The target is a member of the haloacid dehalogenase superfamily, subfamily IA, variant 3, with a third motif of DD or ED.

Target sequence: MQFSGVLFDMDGVLVDTDQAVADLWNGLASEYGLTISDGEFAAHVYGCVPEHTVETVFAPLAPPDRAKVLTRVRESEPDLAFTPVPHASALVHDLAGAGVPLALVTGASAARADRALRTLGLTGRFGTTVTWGESARGKPAPDCYLLAARRLGIPPAECLVFEDTSGGVRAATAAGATCVAVSRLDPAPLRAGGARHVVPGFEAVSFRRHAAGAVLNVADQEDMQFGSTAGHHPVTPTTATHTEGGSPCR

The binding site spans two patches. One combines the loop from Gly133 to Arg137 with a helix bearing Asp143, Leu146, Leu147 and Arg150, and the other lies on helices between Glu51 and Thr71. The binder is a three-helix miniprotein of 69 residues.

Starting sequence: GPMTARELYERMREIQDRLAEILRSGAGEASDAEYDRLRAEYKRLLAQLIKIIKNGEADDALDLFMALQ

Predicted complex (target, then binder):
Amino acid sequence: MQFSGVLFDMDGVLVDTDQAVADLWNGLASEYGLTISDGEFAAHVYGCVPEHTVETVFAPLAPPDRAKVLTRVRESEPDLAFTPVPHASALVHDLAGAGVPLALVTGASAARADRALRTLGLTGRFGTTVTWGESARGKPAPDCYLLAARRLGIPPAECLVFEDTSGGVRAATAAGATCVAVSRLDPAPLRAGGARHVVPGFEAVSFRRHAAGAVLNVADQEDMQFGSTAGHHPVTPTTATHTEGGSPCR
Amino acid sequence: GPMTARELYERMREIQDRLAEILRSGAGEASDAEYDRLRAEYKRLLAQLIKIIKNGEADDALDLFMALQ
């Protein structure tokens, strides 16, 4: 398959926030005399927007108290702790080093995204970032992936997306992109959402240089090619389009 | 004066619909400029709605916010 760019989700793809998410929600639940079971974490917290968690796990609270919980979660979000997802940052560096256009596409705040990229050593590796509030509709609506592709100047059908949730996979598929899901959970909802591959981690994704571009192999099953078949079109150099959001490199 | 939570919701909904329409259309200088202008307005309105929620200033503000998601 031929691709022109890669769009990365952040939470569950570049960073693991599960412990920080658990600590935040357990703290809030305890404050209101609630306990969150392991089943509730799996069904209603991990991979869920805070609004869903408040409406389900915090359903016993009166509406004003649910609003207070949501506000406090949103205020804590920029400072959430995380650990790196294994091999993910190395893949970003490999793709960027091969000149593959990259975007970060996340429901996280701009502040948290920027801190995560700095901590991971990925500052400047993404041609654009799409964060909370930049697209009008959240996943599973395709808006964030359409915006990212538009900002890179790449058709969505030529984008490869890495995602970890059913909502994210559905957003990528609805945008017309090809999605590889990275998750150790049940692959069936991810495949039903249109994931082309579901892998347990980036150890199943390998990178190599090929010709003037790059190849990713997914799960020892499929090669995904970048830049190697930019064909024998007569090169009238159109002025290289400037990367949006920055000065040209000089 | 300050917009109510309902007025914020209604304008933000209009912006969502227009942004989706622009994203489905082809790229262009005019449509990119319109997109950027509307996105900036949406961000300002979102901040106002979040402030109303934080201050408990309208009973329906959280429900309206969730409906935009």

All structures and effects on binding described here are computational predictions, not measurements. Each variant is compared with the parent sequence, the best design up to that point.

## Arg39 to Leu

Binder Arg39, in helix 2, rests against target Glu134, close to the positive charge of target Arg151. Mutation to Leu appears to improve predicted binding greatly and is carried forward. Leu39 contacts target Glu134 and Ser135, while binder Arg24 and Tyr35 gain hydrogen bonds to the target backbone. Relief of charge repulsion probably lets the binder settle more closely.

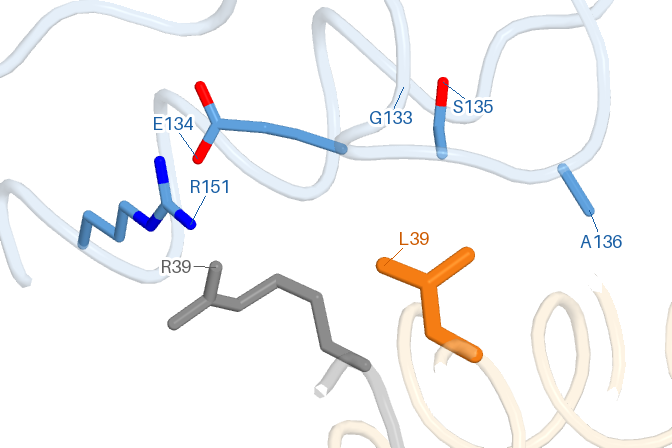
Arg39 to Leu, with the old side chain in gray, the new one in orange, and target Gly133 to Ala136 and Arg151 in blue. The close-ups each come from a single predicted structure, whose polar contacts are dashed; the text goes by what most predictions agree on, which may be fewer bonds.

## Arg24 to Ala

In helix 1, binder Arg24 touches target Leu146 and hydrogen-bonds to the backbone of target Ala174. According to the prediction, Ala makes the binder worse at holding the target. Ala24 has no stable contact, which suggests that a methyl group is too short to reach this surface.

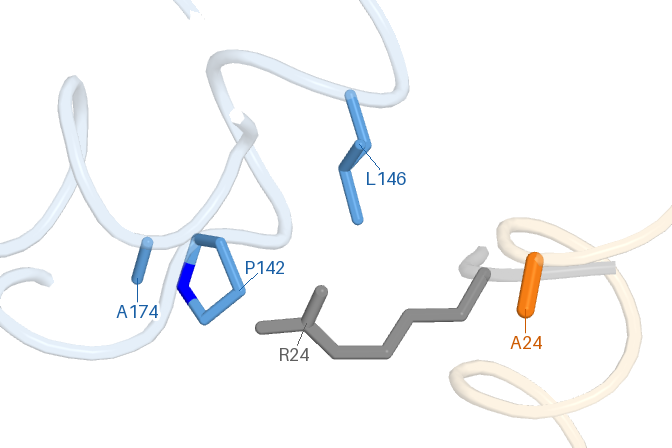
Arg24 to Ala, beside target Pro142, Leu146 and Ala174.

## Asp17 to Glu

Binder Asp17, in helix 1, makes no lasting target contact in the parent sequence. The Glu form is predicted to grip about as tightly, so Asp stays. The longer acid likewise finds no steady partner.

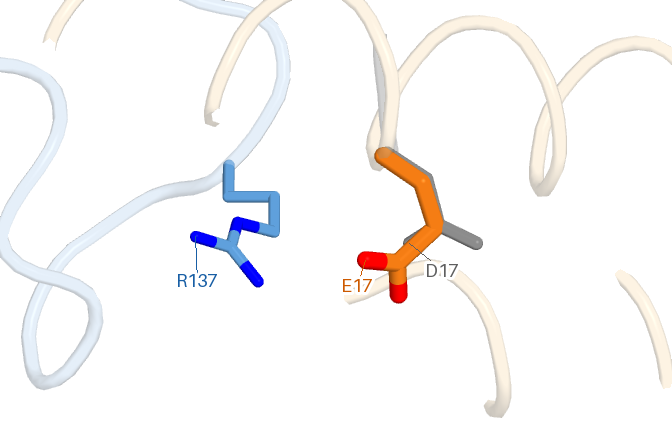
Asp17 to Glu, shown with target Arg137.

## Gly28 to Thr

Binder Gly28, in the loop between helices 1 and 2, only grazes target Arg150. The computed call for Thr is that binding is up, and the mutation joins the parent sequence. Thr28 touches Arg150 just as lightly, so the contacts do not explain the gain.

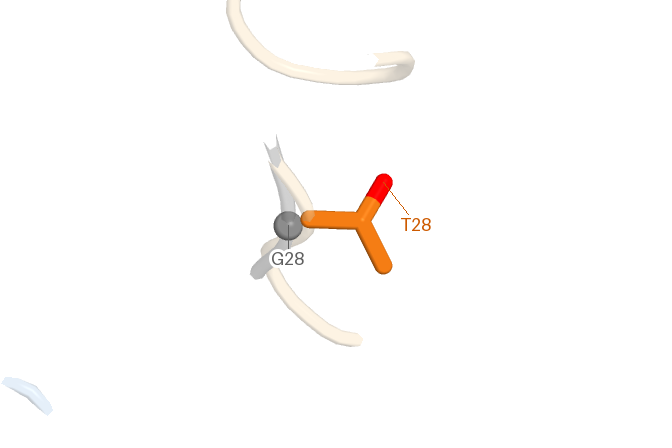
Gly28 to Thr, with the old binder laid onto the new pose and no target residue near enough to draw.

## Asp32 to Trp

Binder Asp32, in helix 2, forms a salt bridge with target Arg150. For binding to the target, Trp is predicted to be very harmful. The indole lies against target Leu147 and Arg150, but the salt bridge disappears, as does the bond from binder Arg24 to target Ala174. Added packing apparently cannot replace the charge pair.

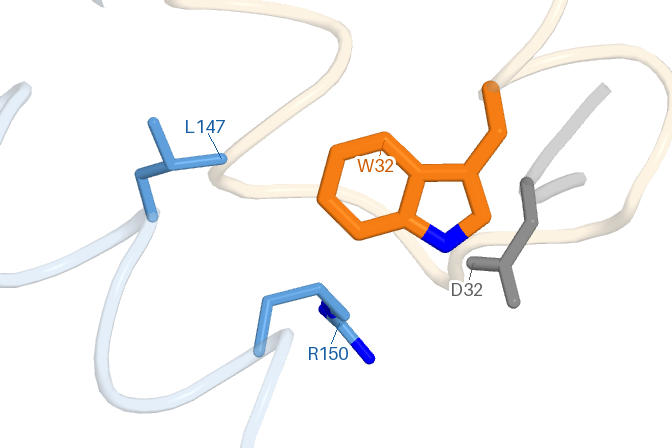
Asp32 to Trp, beside target Leu147 and Arg150.

## Ala27 to Asp

Binder Ala27 sits in the loop after helix 1, against target Arg150. With Asp here, modelled binding worsens. This happens despite a new salt bridge to Arg150, perhaps because binder Asp32 already pairs with that arginine and a second acid crowds like charges together.

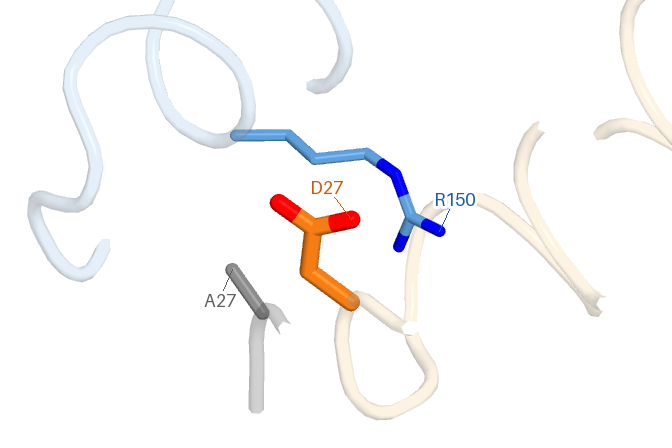
Ala27 to Asp, shown with target Arg150.

## Leu39 to Tyr

Binder Leu39 lies against Glu134 and Ser135 of the target loop. Mutation to Tyr appears to impair predicted binding severely. Tyr39 hydrogen-bonds to the backbone of target Gly133, Glu134 and Ser135, but binder Tyr35 and Lys43 lose their own bonds to that loop. The bulky ring may displace its neighbours.

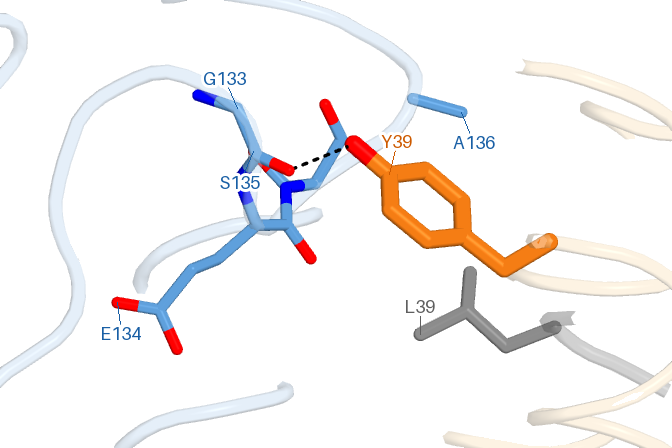
Leu39 to Tyr, with target Gly133 through Ala136.

## Ile22 to Glu

Binder Ile22, in helix 1, hydrogen-bonds through its backbone to target Arg150. According to the prediction, Glu makes the binder far worse at holding the target. The backbone bond survives, although binder Arg24 loses its bond to target Ala174. The contacts explain little, but Ile may support the binder's own packing.

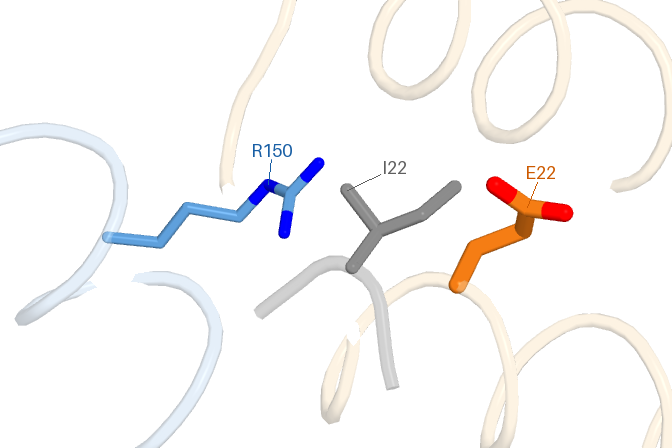
Ile22 to Glu, beside target Arg150.

## Leu23 to Ile

Binder Leu23, in helix 1, nestles against target Asp143, Leu146 and Leu147. The Ile form is expected to grip much less tightly. Ile23 keeps both leucines but trades Asp143 for target Arg150, and polar contacts rearrange elsewhere. Branching closer to the backbone probably fits this patch poorly and shifts the binder.

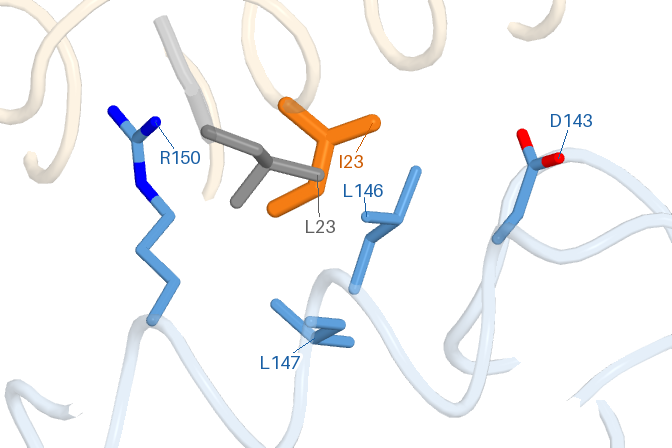
Leu23 to Ile, with target Asp143, Leu146, Leu147 and Arg150.

## Tyr35 to Asn

In helix 2, binder Tyr35 contacts target Leu147 and hydrogen-bonds to the backbone of target Glu134. The computed call for Asn is that binding is sharply down. Asn35 keeps neither interaction, probably because it is too short to bridge the target's helix and loop.

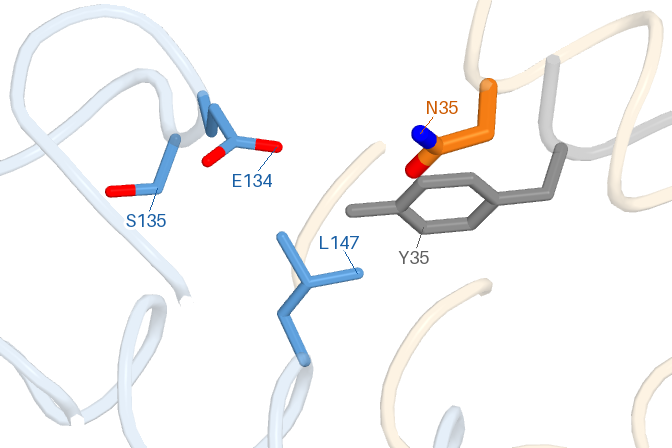
Tyr35 to Asn, with target Glu134, Ser135 and Leu147.

## Asp32 to Leu

This variant replaces binder Asp32, the salt-bridge partner of target Arg150, with Leu. The mutation is predicted to be very harmful to binding. Leu32 still touches Arg150, but the charge pair and the bond from binder Arg24 to target Ala174 are lost. Since Trp behaves similarly, charge seems to matter more than size.

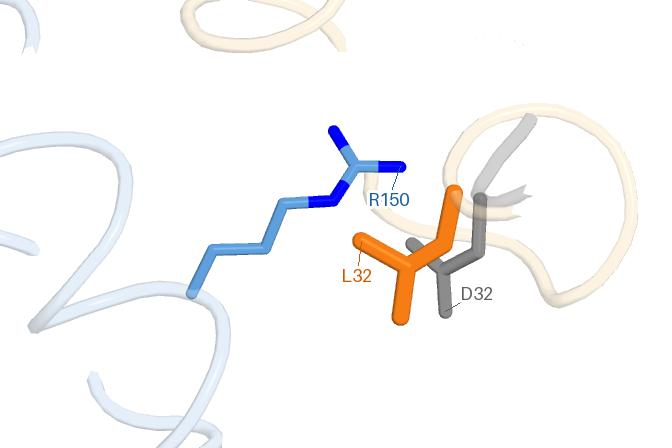
Asp32 to Leu, beside target Arg150.

## Leu23 to Ala

Here Ala replaces binder Leu23, which covers target Asp143, Leu146 and Leu147. Predicted binding worsens. Ala23 reaches only Leu146, and binder Arg24 loses its bond to target Ala174. The penalty is smaller than with Ile, suggesting that underfilling this patch costs less than filling it with a mismatched shape.

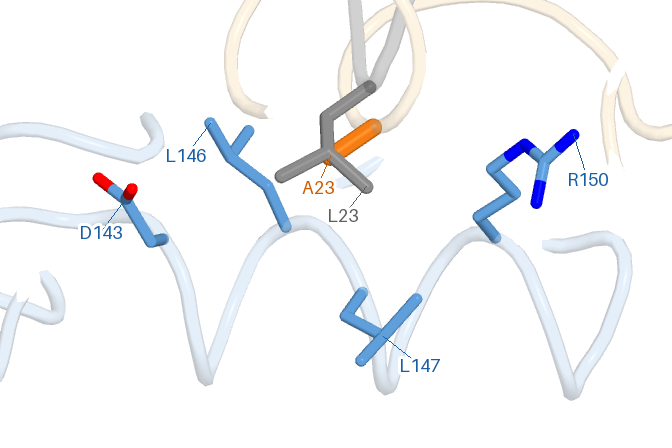
Leu23 to Ala, with target Asp143, Leu146, Leu147 and Arg150.

## Leu19 to Glu

Binder Leu19, in helix 1, only brushes target Ala136. Mutation to Glu appears to have little effect on predicted binding and is not retained. Glu19 hydrogen-bonds to the Ala136 backbone but approaches the negative charge of target Asp143, and the two effects may cancel.

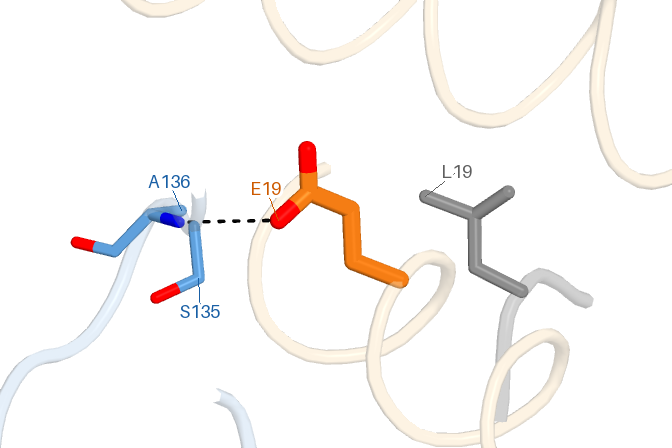
Leu19 to Glu, beside target Ser135 and Ala136.

## Leu62 to Trp

Binder Leu62, in helix 3, has no persistent target contact in the parent sequence. According to the prediction, Trp makes the binder better at holding the target, and it is carried forward. Trp62 contacts target Val54, Glu55, Pro63, Arg66 and Ala67 and hydrogen-bonds to Glu55. The broad indole probably fills space that Leu cannot reach.

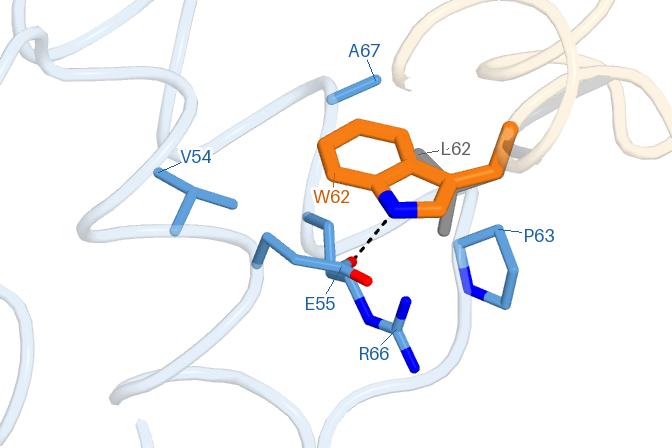
Leu62 to Trp, with the old binder laid onto the new pose beside target Val54, Glu55, Pro63, Arg66 and Ala67.

## Arg24 to Asn

Binder Arg24 still contacts target Leu146 and bonds to the backbone of target Ala174. The Asn form is predicted to grip about as tightly, so Arg remains. Asn24 merely skims Leu146, which suggests that the Ala174 bond is dispensable in this parent sequence.

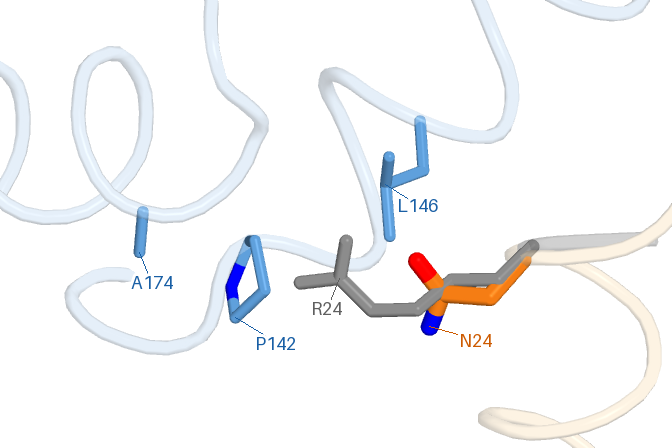
Arg24 to Asn, with target Pro142, Leu146 and Ala174.

## Lys54 to Tyr

Binder Lys54, in helix 2, touches target Ala67 and hydrogen-bonds to target Thr71. The computed call for Tyr is that binding is flat, and Lys is kept. Tyr54 rests on target Ala67 and Lys68, while binder Trp62 loses contact with Ala67. The new packing may roughly offset that loss and the missing hydrogen bond.

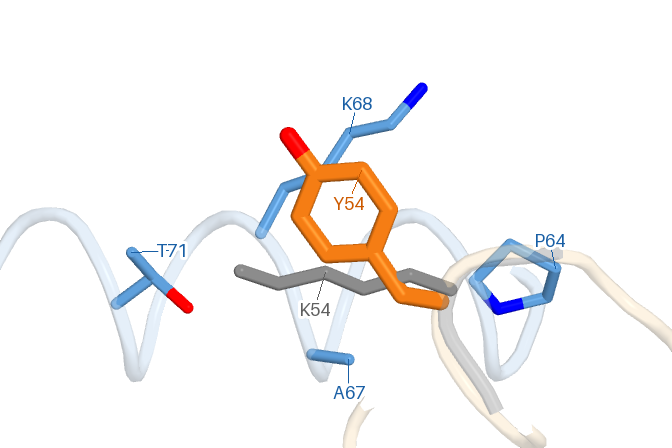
Lys54 to Tyr, with target Pro64, Ala67, Lys68 and Thr71.

## Arg24 to His

This variant puts His in place of binder Arg24, which engages target Leu146 and Ala174. For binding, the mutation is predicted to be inconsequential, and the parent sequence stands. His24 contacts Leu146 without bonding to Ala174. Reaching Leu146, even lightly, may be what separates His and Asn from Ala, although Ala is assessed in an earlier parent sequence.

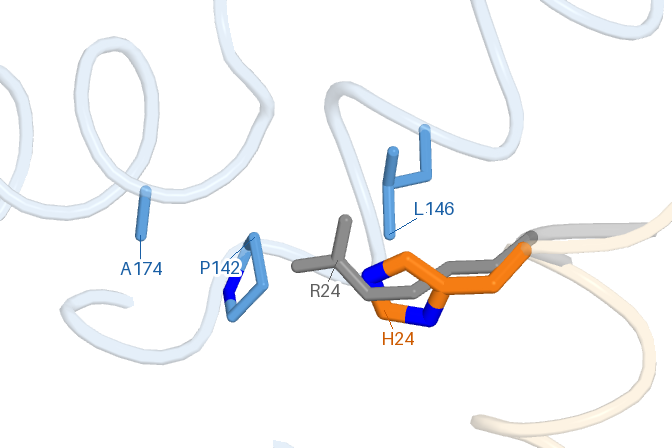
Arg24 to His, beside target Pro142, Leu146 and Ala174.

## What the predictions favor

The best design combines Arg39 to Leu, Gly28 to Thr and Leu62 to Trp. Its interface is modelled with confidence, and it is predicted to bind far better than the starting design.

Final sequence: GPMTARELYERMREIQDRLAEILRSGATEASDAEYDRLLAEYKRLLAQLIKIIKNGEADDAWDLFMALQ

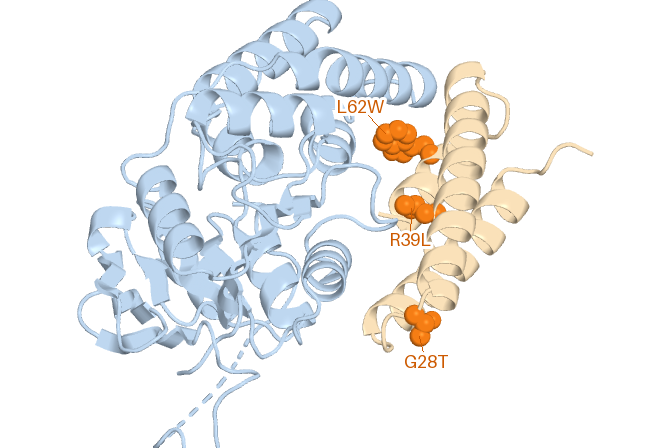
The final complex, with the target in pale blue, the binder in pale orange, and side chains that differ from the start as orange spheres.

Around target Leu146, Leu147 and Arg150, the predictions favor a binder with Leu at position 23, an acidic Asp at 32, and Tyr at 35 to span helix and loop. Ile is preferred to Glu at 22, Ala to Asp at 27, and Thr to Gly at 28, the last for no evident reason. Against the target loop, binder position 39 does best with a medium-sized nonpolar side chain. On the second patch, a large aromatic residue at binder position 62 is favored. Binder positions 17, 19 and 54 tolerate the substitutions tried, and 24 accepts Arg, Asn or His.

The predictions argue against positive charge or a bulky ring at 39, hydrophobic residues at 32, beta branching at 23, and short side chains such as Ala at 23 or 24 and Asn at 35. An extra hydrogen bond or salt bridge does not by itself improve predicted binding, particularly where it displaces existing contacts or brings like charges together.